# Designing a nanobody against autophagy-related protein 8d

The target is autophagy-related protein 8d: MAISSFKHEHPLEKRQAEAARIREKYPDRIPVIVERAEKSDVPDIDRKKYLVPADLTVGQFVYVVRKRIKLSPEKAIFIFVKNILPPTAAIMSAIYEEHKDEDGFLYMSYSGENTFGIFF

The starting nanobody, numbered sequentially along its chain: EVQLVESGGGVVQPGGSLRLSCAASGFTLSNSINYWYRQAAGIERELIAAINNKGRIRYVDSVKGRFTISRDNSENTMYLQMNSLRAEDTGLYYCATIIIYSRDDPKMYWGQGTLVTVSS

Backbone model:
């Protein structure tokens, strides 16, 4: 079982305060943590914290992640929430309300074809 | 049409064994990432084991050493051998698949589930 790197590096109280501050300052955005799945062959991401427009689809957000890690067009990427692949047409705010962590962040992991996501 | 059909569930005493099968049609299991999930009453569906297109295998800690995932490519069928079963293993067991060549709109396909009850 693996714990999110972000959760390991930051105490719950501080994560809660940060998510609350983001939601207050940017009420039309959702705070998302994106991390690479363990042992994945795709590039690591240099920034984990994203303020995502509430009406963005999952598929649109996957595209943002692809561009951020500079993934070659021929390479597949899969983005999971709680080890389940969400539908690409799903709205990020709906995913957030259903699956947000107790700290107020939505956690997502990504992987390539050589792994099967991340156990969180 | 993509289909996954689980079988092999049943009632077994603690310490017993069961072998679950997941027969796939409409795609080739060896070109996909394949999963077993389980869902106990009142909790979220949890990932328990996975095997990817290159044959790499992962288990959650709670089943390591007791469960074995395998794949028979000639029969296009995945298996879960469950040994030393415990009451907490009771639940509805699902196989699931991500088909690798569907990179532009990745989708998780699910079976209907097979019930495992561990009780004295």
């Amino acid at each position: 079982m693996a714990i999110s790197s972000f959760k390991h590096e930051h105490p719950l109280e501080k994560r809660q305060a940060e998510a609350a501050r983001i939601r207050e300052k940017y009420p039309d955005r959702i705070p998302v943590i994106v991390e690479r799945a363990e042992k994945s062959d795709v590039p690591d991401i240099d920034r984990k914290k994203y303020l995502v427009p509430a009406d963005l689809t999952v598929g649109q957000f996957v595209y943002v992640v692809r561009k951020r890690i500079k993934l070659s067009p021929e390479k597949a990427i899969f983005i999971f929430v709680k080890n389940i692949l969400p539908p690409t047409a799903a709205i990020m705010s709906a995913i957030y309300e259903e699956h947000k962590d107790e700290d107020g962040f939505l956690y997502m992991s990504y992987s390539g074809e050589n792994t099967f996501g991340i156990f969180f | 049409e993509v289909q996954l059909v689980e079988s092999g569930g049943g009632v077994v005493q603690p310490g017993g064994s069961l072998r679950l099968s997941c027969a796939a049609s409409g795609f080739t299991l060896s070109n996909s990432i394949n999963y077993w999930y389980r869902q106990a009453a009142g909790i979220e569906r949890e990932l328990i084991a996975a095997i990817n297109n290159k044959g790499r295998i992962r288990y959650v800690d709670s089943v390591k050493g007791r469960f074995t995932i395998s794949r028979d490519n000639s029969e296009n069928t995945m298996y879960l051998q469950m040994n030393s079963l415990r009451a907490e293993d009771t639940g509805l067991y699902y196989c699931a698949t991500i088909i690798i060549y569907s990179r532009d709109d990745p989708k998780m396909y699910w079976g209907q589930g097979t019930l495992v009850t561990v009780s004295s």

Every structure and binding outcome here is a computed prediction, and none comes from an experiment.

## Around target F116 and along CDR3

The first candidate makes two mutations in the binder, Y35H in the CDR1 loop and A50D in CDR2. Both original residues rest against target F116. The calculation strongly disfavors the pair and finds no reliable way to place the binder. A more polar ring and a negative charge probably make poor neighbors for a phenylalanine, though either mutation could be responsible. The starting sequence remains the working design, the one on which each new candidate is built.

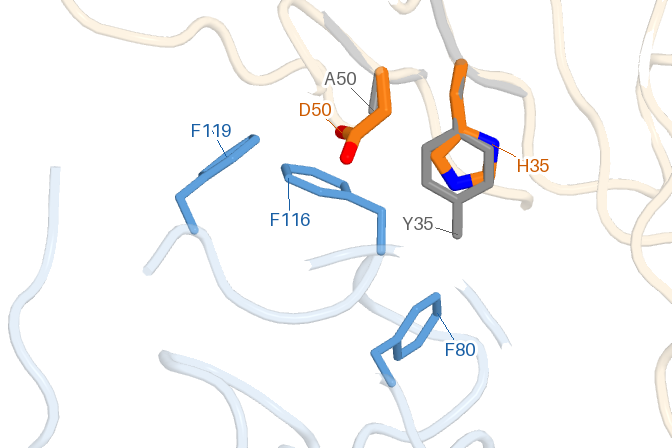
Y35H and A50D overlaid on the earlier pose near target F80, F116 and F119, with old side chains gray, new ones orange and target residues blue. In every panel, a dashed line is a polar contact in that particular model; only those that persist from model to model count as bonds in the text.

Next, I33L in CDR1 comes with R103G in CDR3. Binder I33 only grazes target F78, E113, T115 and F116, while binder R103 hydrogen-bonds to the backbone of target E74 and lies against target A76. The modelled interaction gets much weaker, and the binder's position becomes uncertain. Glycine removes a side chain and may loosen the loop, but this candidate cannot separate that effect from the leucine's.

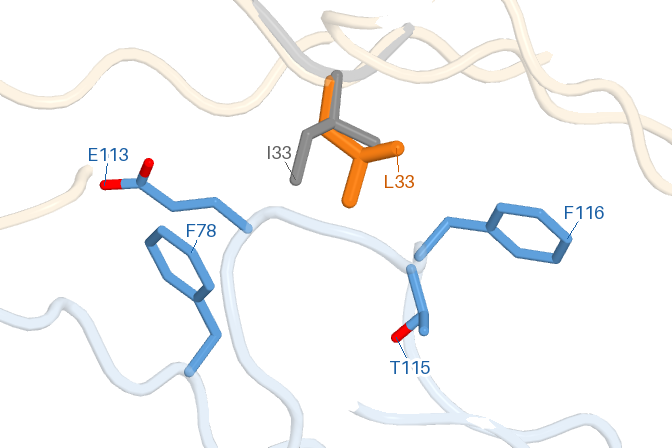
I33L overlaid on the earlier pose, beside target F78, E113, T115 and F116.

R103P, on its own, replaces the same arginine that reaches target E74 and A76. It is heavily disfavored by the calculation, with no dependable complex to inspect. Proline lacks arginine's reach and restricts the backbone, a trade that the loop, with its present sequence, seems unable to absorb.

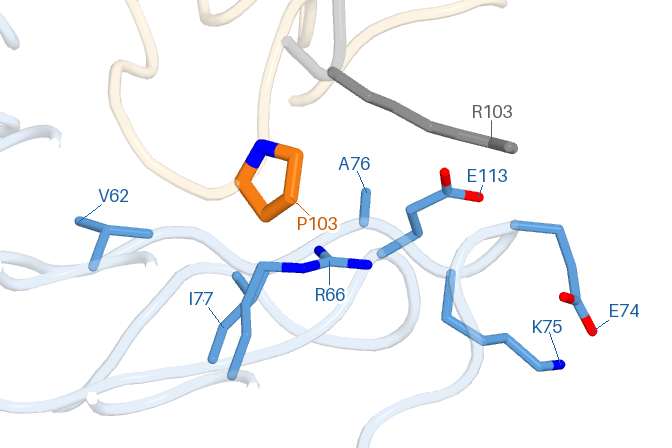
R103P overlaid on the earlier pose, with target residues including R66, E74 and A76.

Also in CDR3, I100T changes an isoleucine that leans on target E113. The modelled interaction weakens sharply, and no convincing arrangement emerges. Threonine keeps the branched shape but is smaller and more polar, so nonpolar bulk may matter here even beside a charged residue.

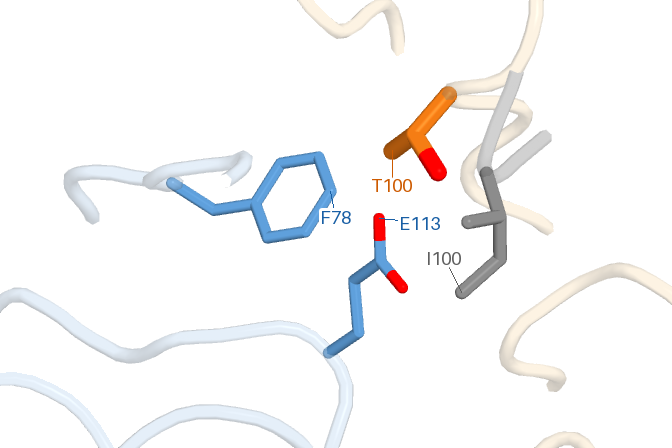
I100T overlaid on the earlier pose, next to target F78 and E113.

A50F and N52L both fall in CDR2. Binder A50 touches target F116, and binder N52 sits against target N114 and hydrogen-bonds to its backbone. The calculation disfavors this candidate by a wide margin and cannot place it with confidence. The added ring may crowd target F116, or leucine may suit the asparagine's polar surroundings poorly.

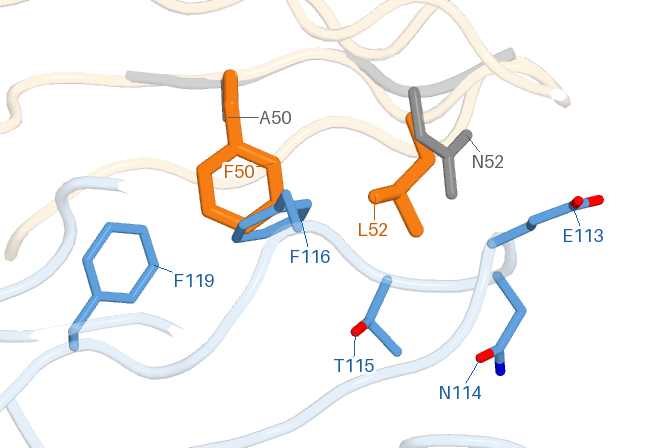
A50F and N52L overlaid on the earlier pose, near target N114, F116 and F119.

## The loops facing target E113, F78 and L85

The next candidate combines N53R in CDR2 with K107E in CDR3. Binder N53 makes only glancing contact with target E113, as binder K107 does with target L85. The modelled interaction gets stronger, and both mutations enter the working design.

Binder R53 now forms a salt bridge with target E113, and binder E107 hydrogen-bonds to target T88. Turning marginal contacts into specific polar pairings is a plausible explanation, though neither mutation is tested alone. Elsewhere, binder I100, R103 and P106 gain contacts with target F78, R66 and L85, respectively. Binder N52 gives up its hydrogen bond to target N114, and binder L47 and I98 lose their respective packing against target N83 and F78.

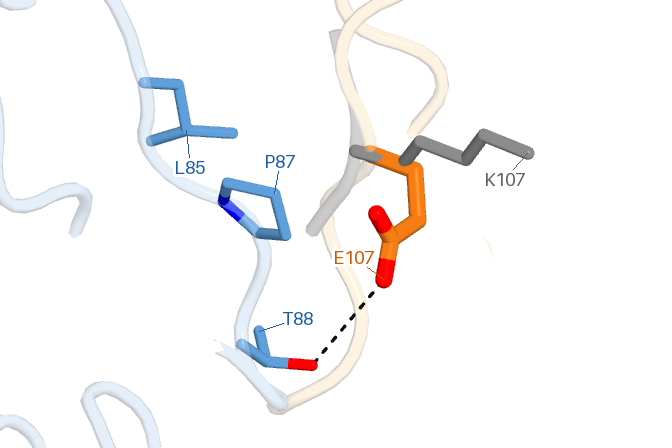
K107E with target L85, P87 and T88.

I33L now appears by itself, at a CDR1 position that in this working design rests on target F78. The modelled interaction is essentially unchanged. Leucine keeps that contact, and binder I98 regains its own with the same ring. The two similarly sized hydrocarbon side chains seem interchangeable here, and the working design keeps isoleucine.

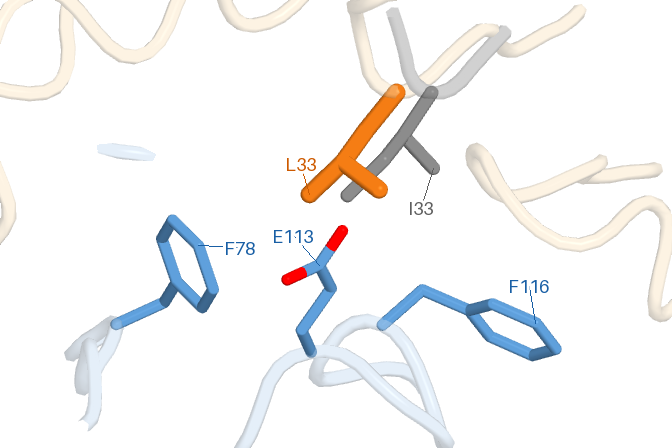
I33L with target F78, E113 and F116.

I98T and R103G alter two parts of CDR3. Binder I98 nestles against target F80 and L85. Binder R103 touches target R66, P73 and A76 and hydrogen-bonds to the backbone of that proline, while its positive charge lies close to the target arginine's. The calculation strongly disfavors the combination, leaving no trustworthy structure. A polar threonine in a greasy patch and a more flexible loop could each contribute.

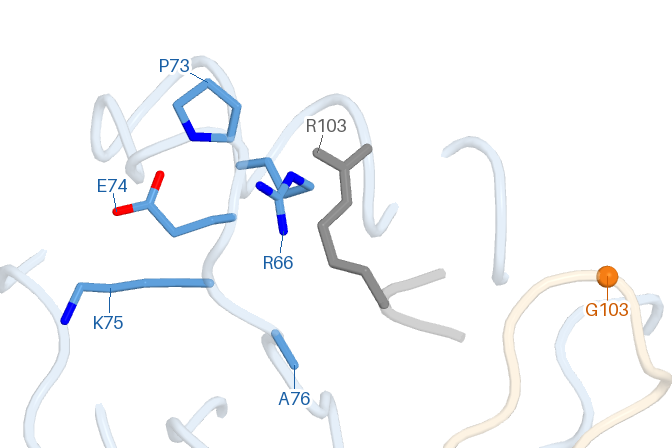
R103G overlaid on the earlier pose, near target R66, P73, E74 and A76.

## CDR1 and CDR2 beside target F116 and E113

N52H puts a histidine in CDR2, where the binder's asparagine now lies against target F116. The result is a far weaker modelled interaction, without a well-defined binding position. Histidine can still form hydrogen bonds, so the larger, rigid ring may be the difficulty.

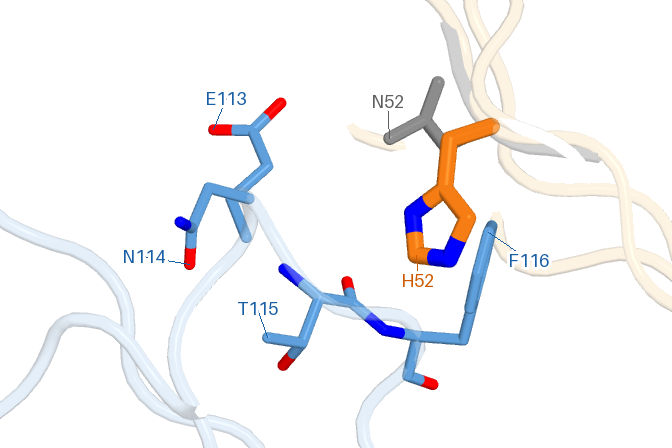
N52H overlaid on the earlier pose, beside target E113, N114, T115 and F116.

Another candidate pairs N52Y with R56M, replacing two CDR2 residues that both touch target F116. It is strongly disfavored by the calculation, which cannot settle on a complex. The methionine's share is unknown. Still, leucine, histidine and tyrosine at binder position 52 have all appeared in much poorer candidates, which suggests a preference for a compact polar side chain.

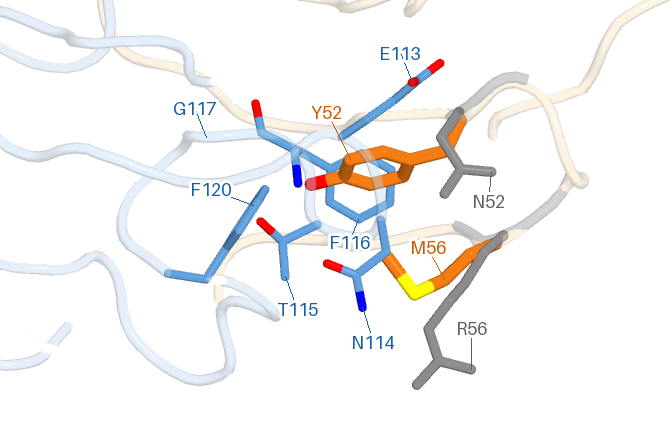
N52Y and R56M overlaid on the earlier pose, near target N114, F116 and F120.

I33F and R53H change the CDR1 isoleucine that contacts target F78 and the CDR2 arginine that pairs with target E113. The modelled interaction gets weaker. Binder F33 reaches both of those target residues, but binder H53 holds no consistent contact, and binder Y35 loses a hydrogen bond to the backbone of target F116. Histidine is shorter than arginine and mostly neutral, so the missing salt bridge is a likely cost, although the bulkier phenylalanine may also play a part.

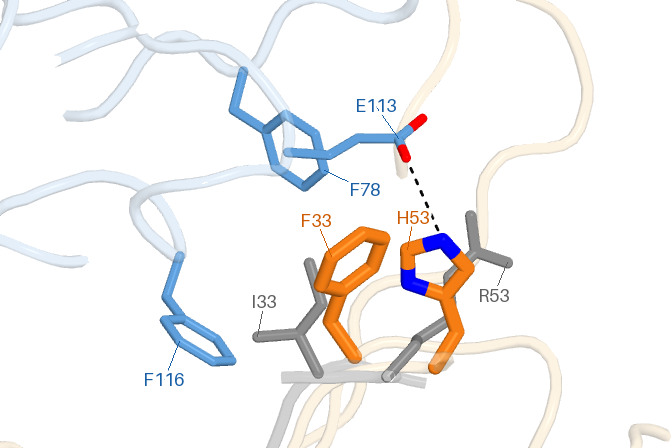
I33F and R53H with target F78, E113 and F116.

## The surface around target R66, F78 and T88

D104Y swaps a CDR3 aspartate that only brushes target R66 and T88 for a tyrosine. The calculation favors it, and it joins the working design. Binder Y104 lies against target R66, taking over a contact that binder R103 gives up as it gains one with target E74. Binder I33 also picks up target E113, and binder I98 picks up target F78. An aspartate might look like the natural partner for an arginine, but this one hardly engages it. A broad aromatic ring probably offers the arginine a better surface to rest on.

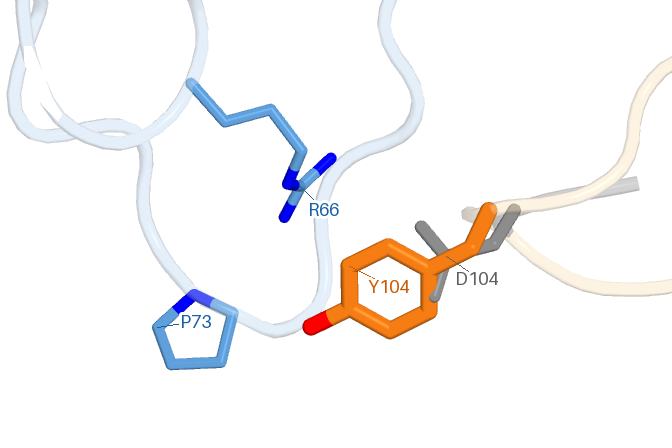
D104Y with target R66 and P73.

Y104L then exchanges that tyrosine, the binder's partner for target R66, for leucine. This weakens the modelled interaction, so tyrosine stays. Leucine still touches the arginine, but binder D105 loses its hydrogen bond to target T88 and binder P106 loses its packing against target L85. The tyrosine may therefore help position the neighboring stretch of loop.

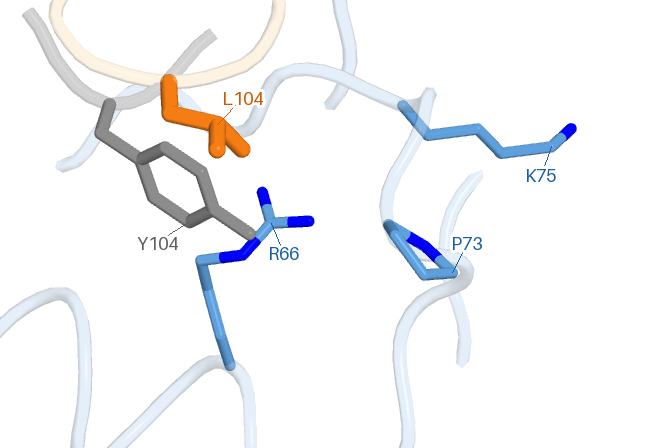
Y104L with target R66, P73 and K75.

I98W and P106W bring two tryptophans into CDR3. Binder I98 contacts target F78, F80 and L85, and binder P106 shares target F78 and L85. The pair is heavily disfavored by the calculation, and its placement is unreliable. A hydrophobic patch does not necessarily have spare room: the large rings may not fit, and losing proline may also change the loop's shape.

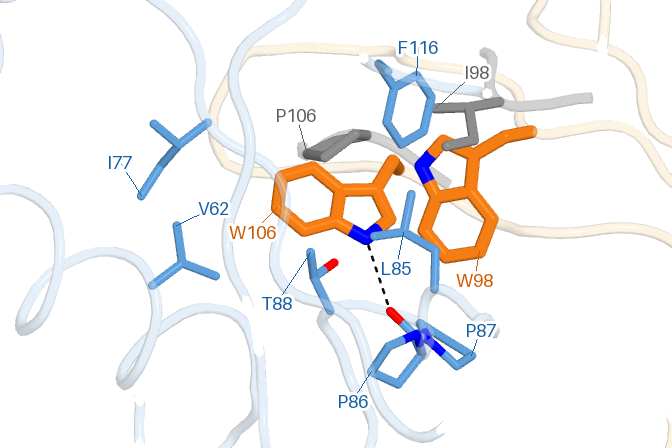
I98W and P106W with target residues including I77, L85, T88 and F116.

I98V shortens the same isoleucine over target F78, F80 and L85, while R103Y replaces the arginine that touches target P73, E74 and A76. The modelled interaction becomes much weaker. Binder V98 keeps target F78 and L85 but no longer reaches target F80, and binder Y103 finds no lasting partner. Binder D105 also loses its hydrogen bond to target T88, although framework residue Y37 of the binder gains a contact with target I84. Reduced packing at both mutated sites could explain the drop.

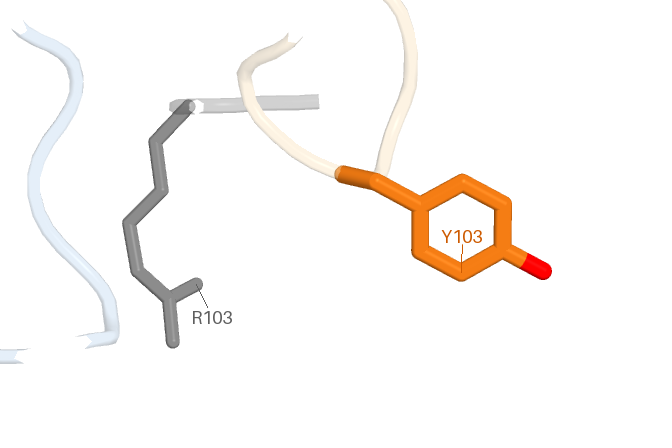
R103Y, with the earlier binder laid onto the new pose.

I33L returns in the current working design, where the CDR1 isoleucine touches target F78, E113 and F116. The calculation has no real preference, and isoleucine is retained. Leucine holds only target F78, while binder R56 gains a hydrogen bond to the backbone of target N114, so the small changes may offset each other.

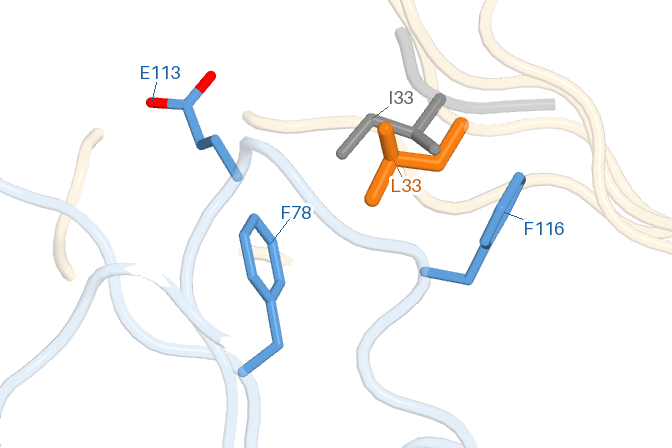
I33L beside target F78, E113 and F116.

E107H replaces the CDR3 glutamate that sits against target T88 and hydrogen-bonds to it. The modelled interaction stays about as strong, and the mutation is not carried forward. Binder H107 merely skims target L85, and binder D105 loses its own hydrogen bond to target T88. The contacts do not explain why these losses cost so little.

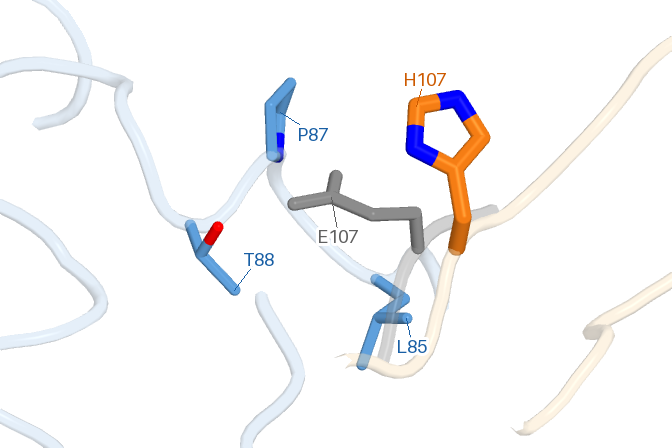
E107H with target L85, P87 and T88.

R103L removes the binder's positive charge near target R66. The arginine it replaces also lies along target P73, E74 and A76, with a hydrogen bond to the backbone of the first. The calculation strongly disfavors leucine and yields no credible bound arrangement. Relieving the charge repulsion is apparently not enough to make up for what the arginine supplies.

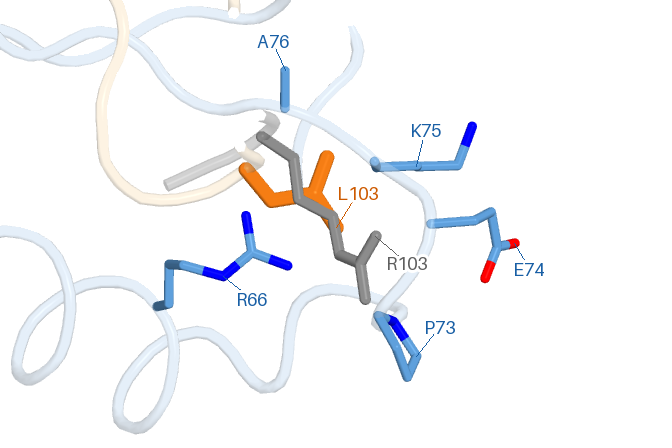
R103L with target R66, P73, E74, K75 and A76.

R103P and D105L change that same arginine, with its contacts to target P73, E74 and A76, and the CDR3 aspartate that hydrogen-bonds to target T88. The modelled interaction gets stronger, and the working design takes both mutations. The backbone of binder P103 accepts a hydrogen bond from target R66, and the residue also touches target E74. Binder L105 rests against target T88, and binder Y104 gains a contact with target Y63.

Proline may hold the loop in a useful shape while removing the repulsion, and leucine can pack against threonine's methyl group. Yet R103P alone is strongly disfavored in the starting design. Its effect seems to depend on context, whether that comes from D105L, the earlier mutations or both.

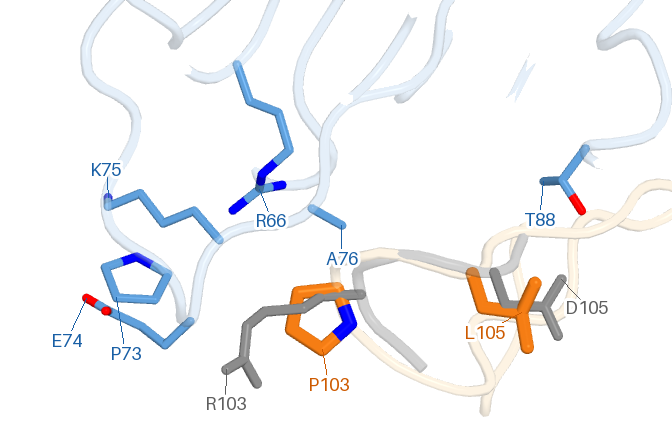
R103P and D105L with target residues including R66, P73, E74 and T88.

## The interface as a whole

The best design of the series carries N53R, R103P, D104Y, D105L and K107E. The calculation favors it by a large margin over the start and predicts its interface with confidence.

Its sequence is: EVQLVESGGGVVQPGGSLRLSCAASGFTLSNSINYWYRQAAGIERELIAAINRKGRIRYVDSVKGRFTISRDNSENTMYLQMNSLRAEDTGLYYCATIIIYSPYLPEMYWGQGTLVTVSS

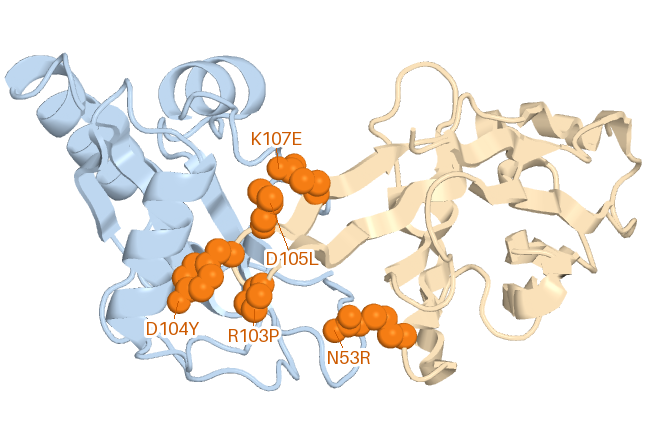
The whole final complex, with the target pale blue, the binder pale orange and the side chains that differ from the start as orange spheres.

The predictions favor closely fitted nonpolar side chains over target F78, F80, I84 and L85. Binder I33, I98, I100, P106, M108 and W110 cover this patch. Position 33 accepts leucine as readily as isoleucine, whereas threonine at 100 is strongly disfavored. So is every candidate that alters position 98, though each includes a second mutation.

Around target F116 and F120, the favored binder keeps N52, R56, R58 and V60, with a compact polar residue apparently preferred at 52. Complementary charges appear in the salt bridges from binder R53 to target E113 and from binder E44 to target K82, although the latter is never varied. Binder E107 hydrogen-bonds to target T88, but histidine does about as well there.

Facing target Y63 and R66, the predictions favor tyrosine at binder position 104 over aspartate or leucine, flanked by proline at 103 and leucine at 105 introduced together. They argue against changing 103 to proline or leucine in isolation, adding bulk at 52, placing large rings at both 98 and 106, and making 35 and 50 more polar together beside target F116.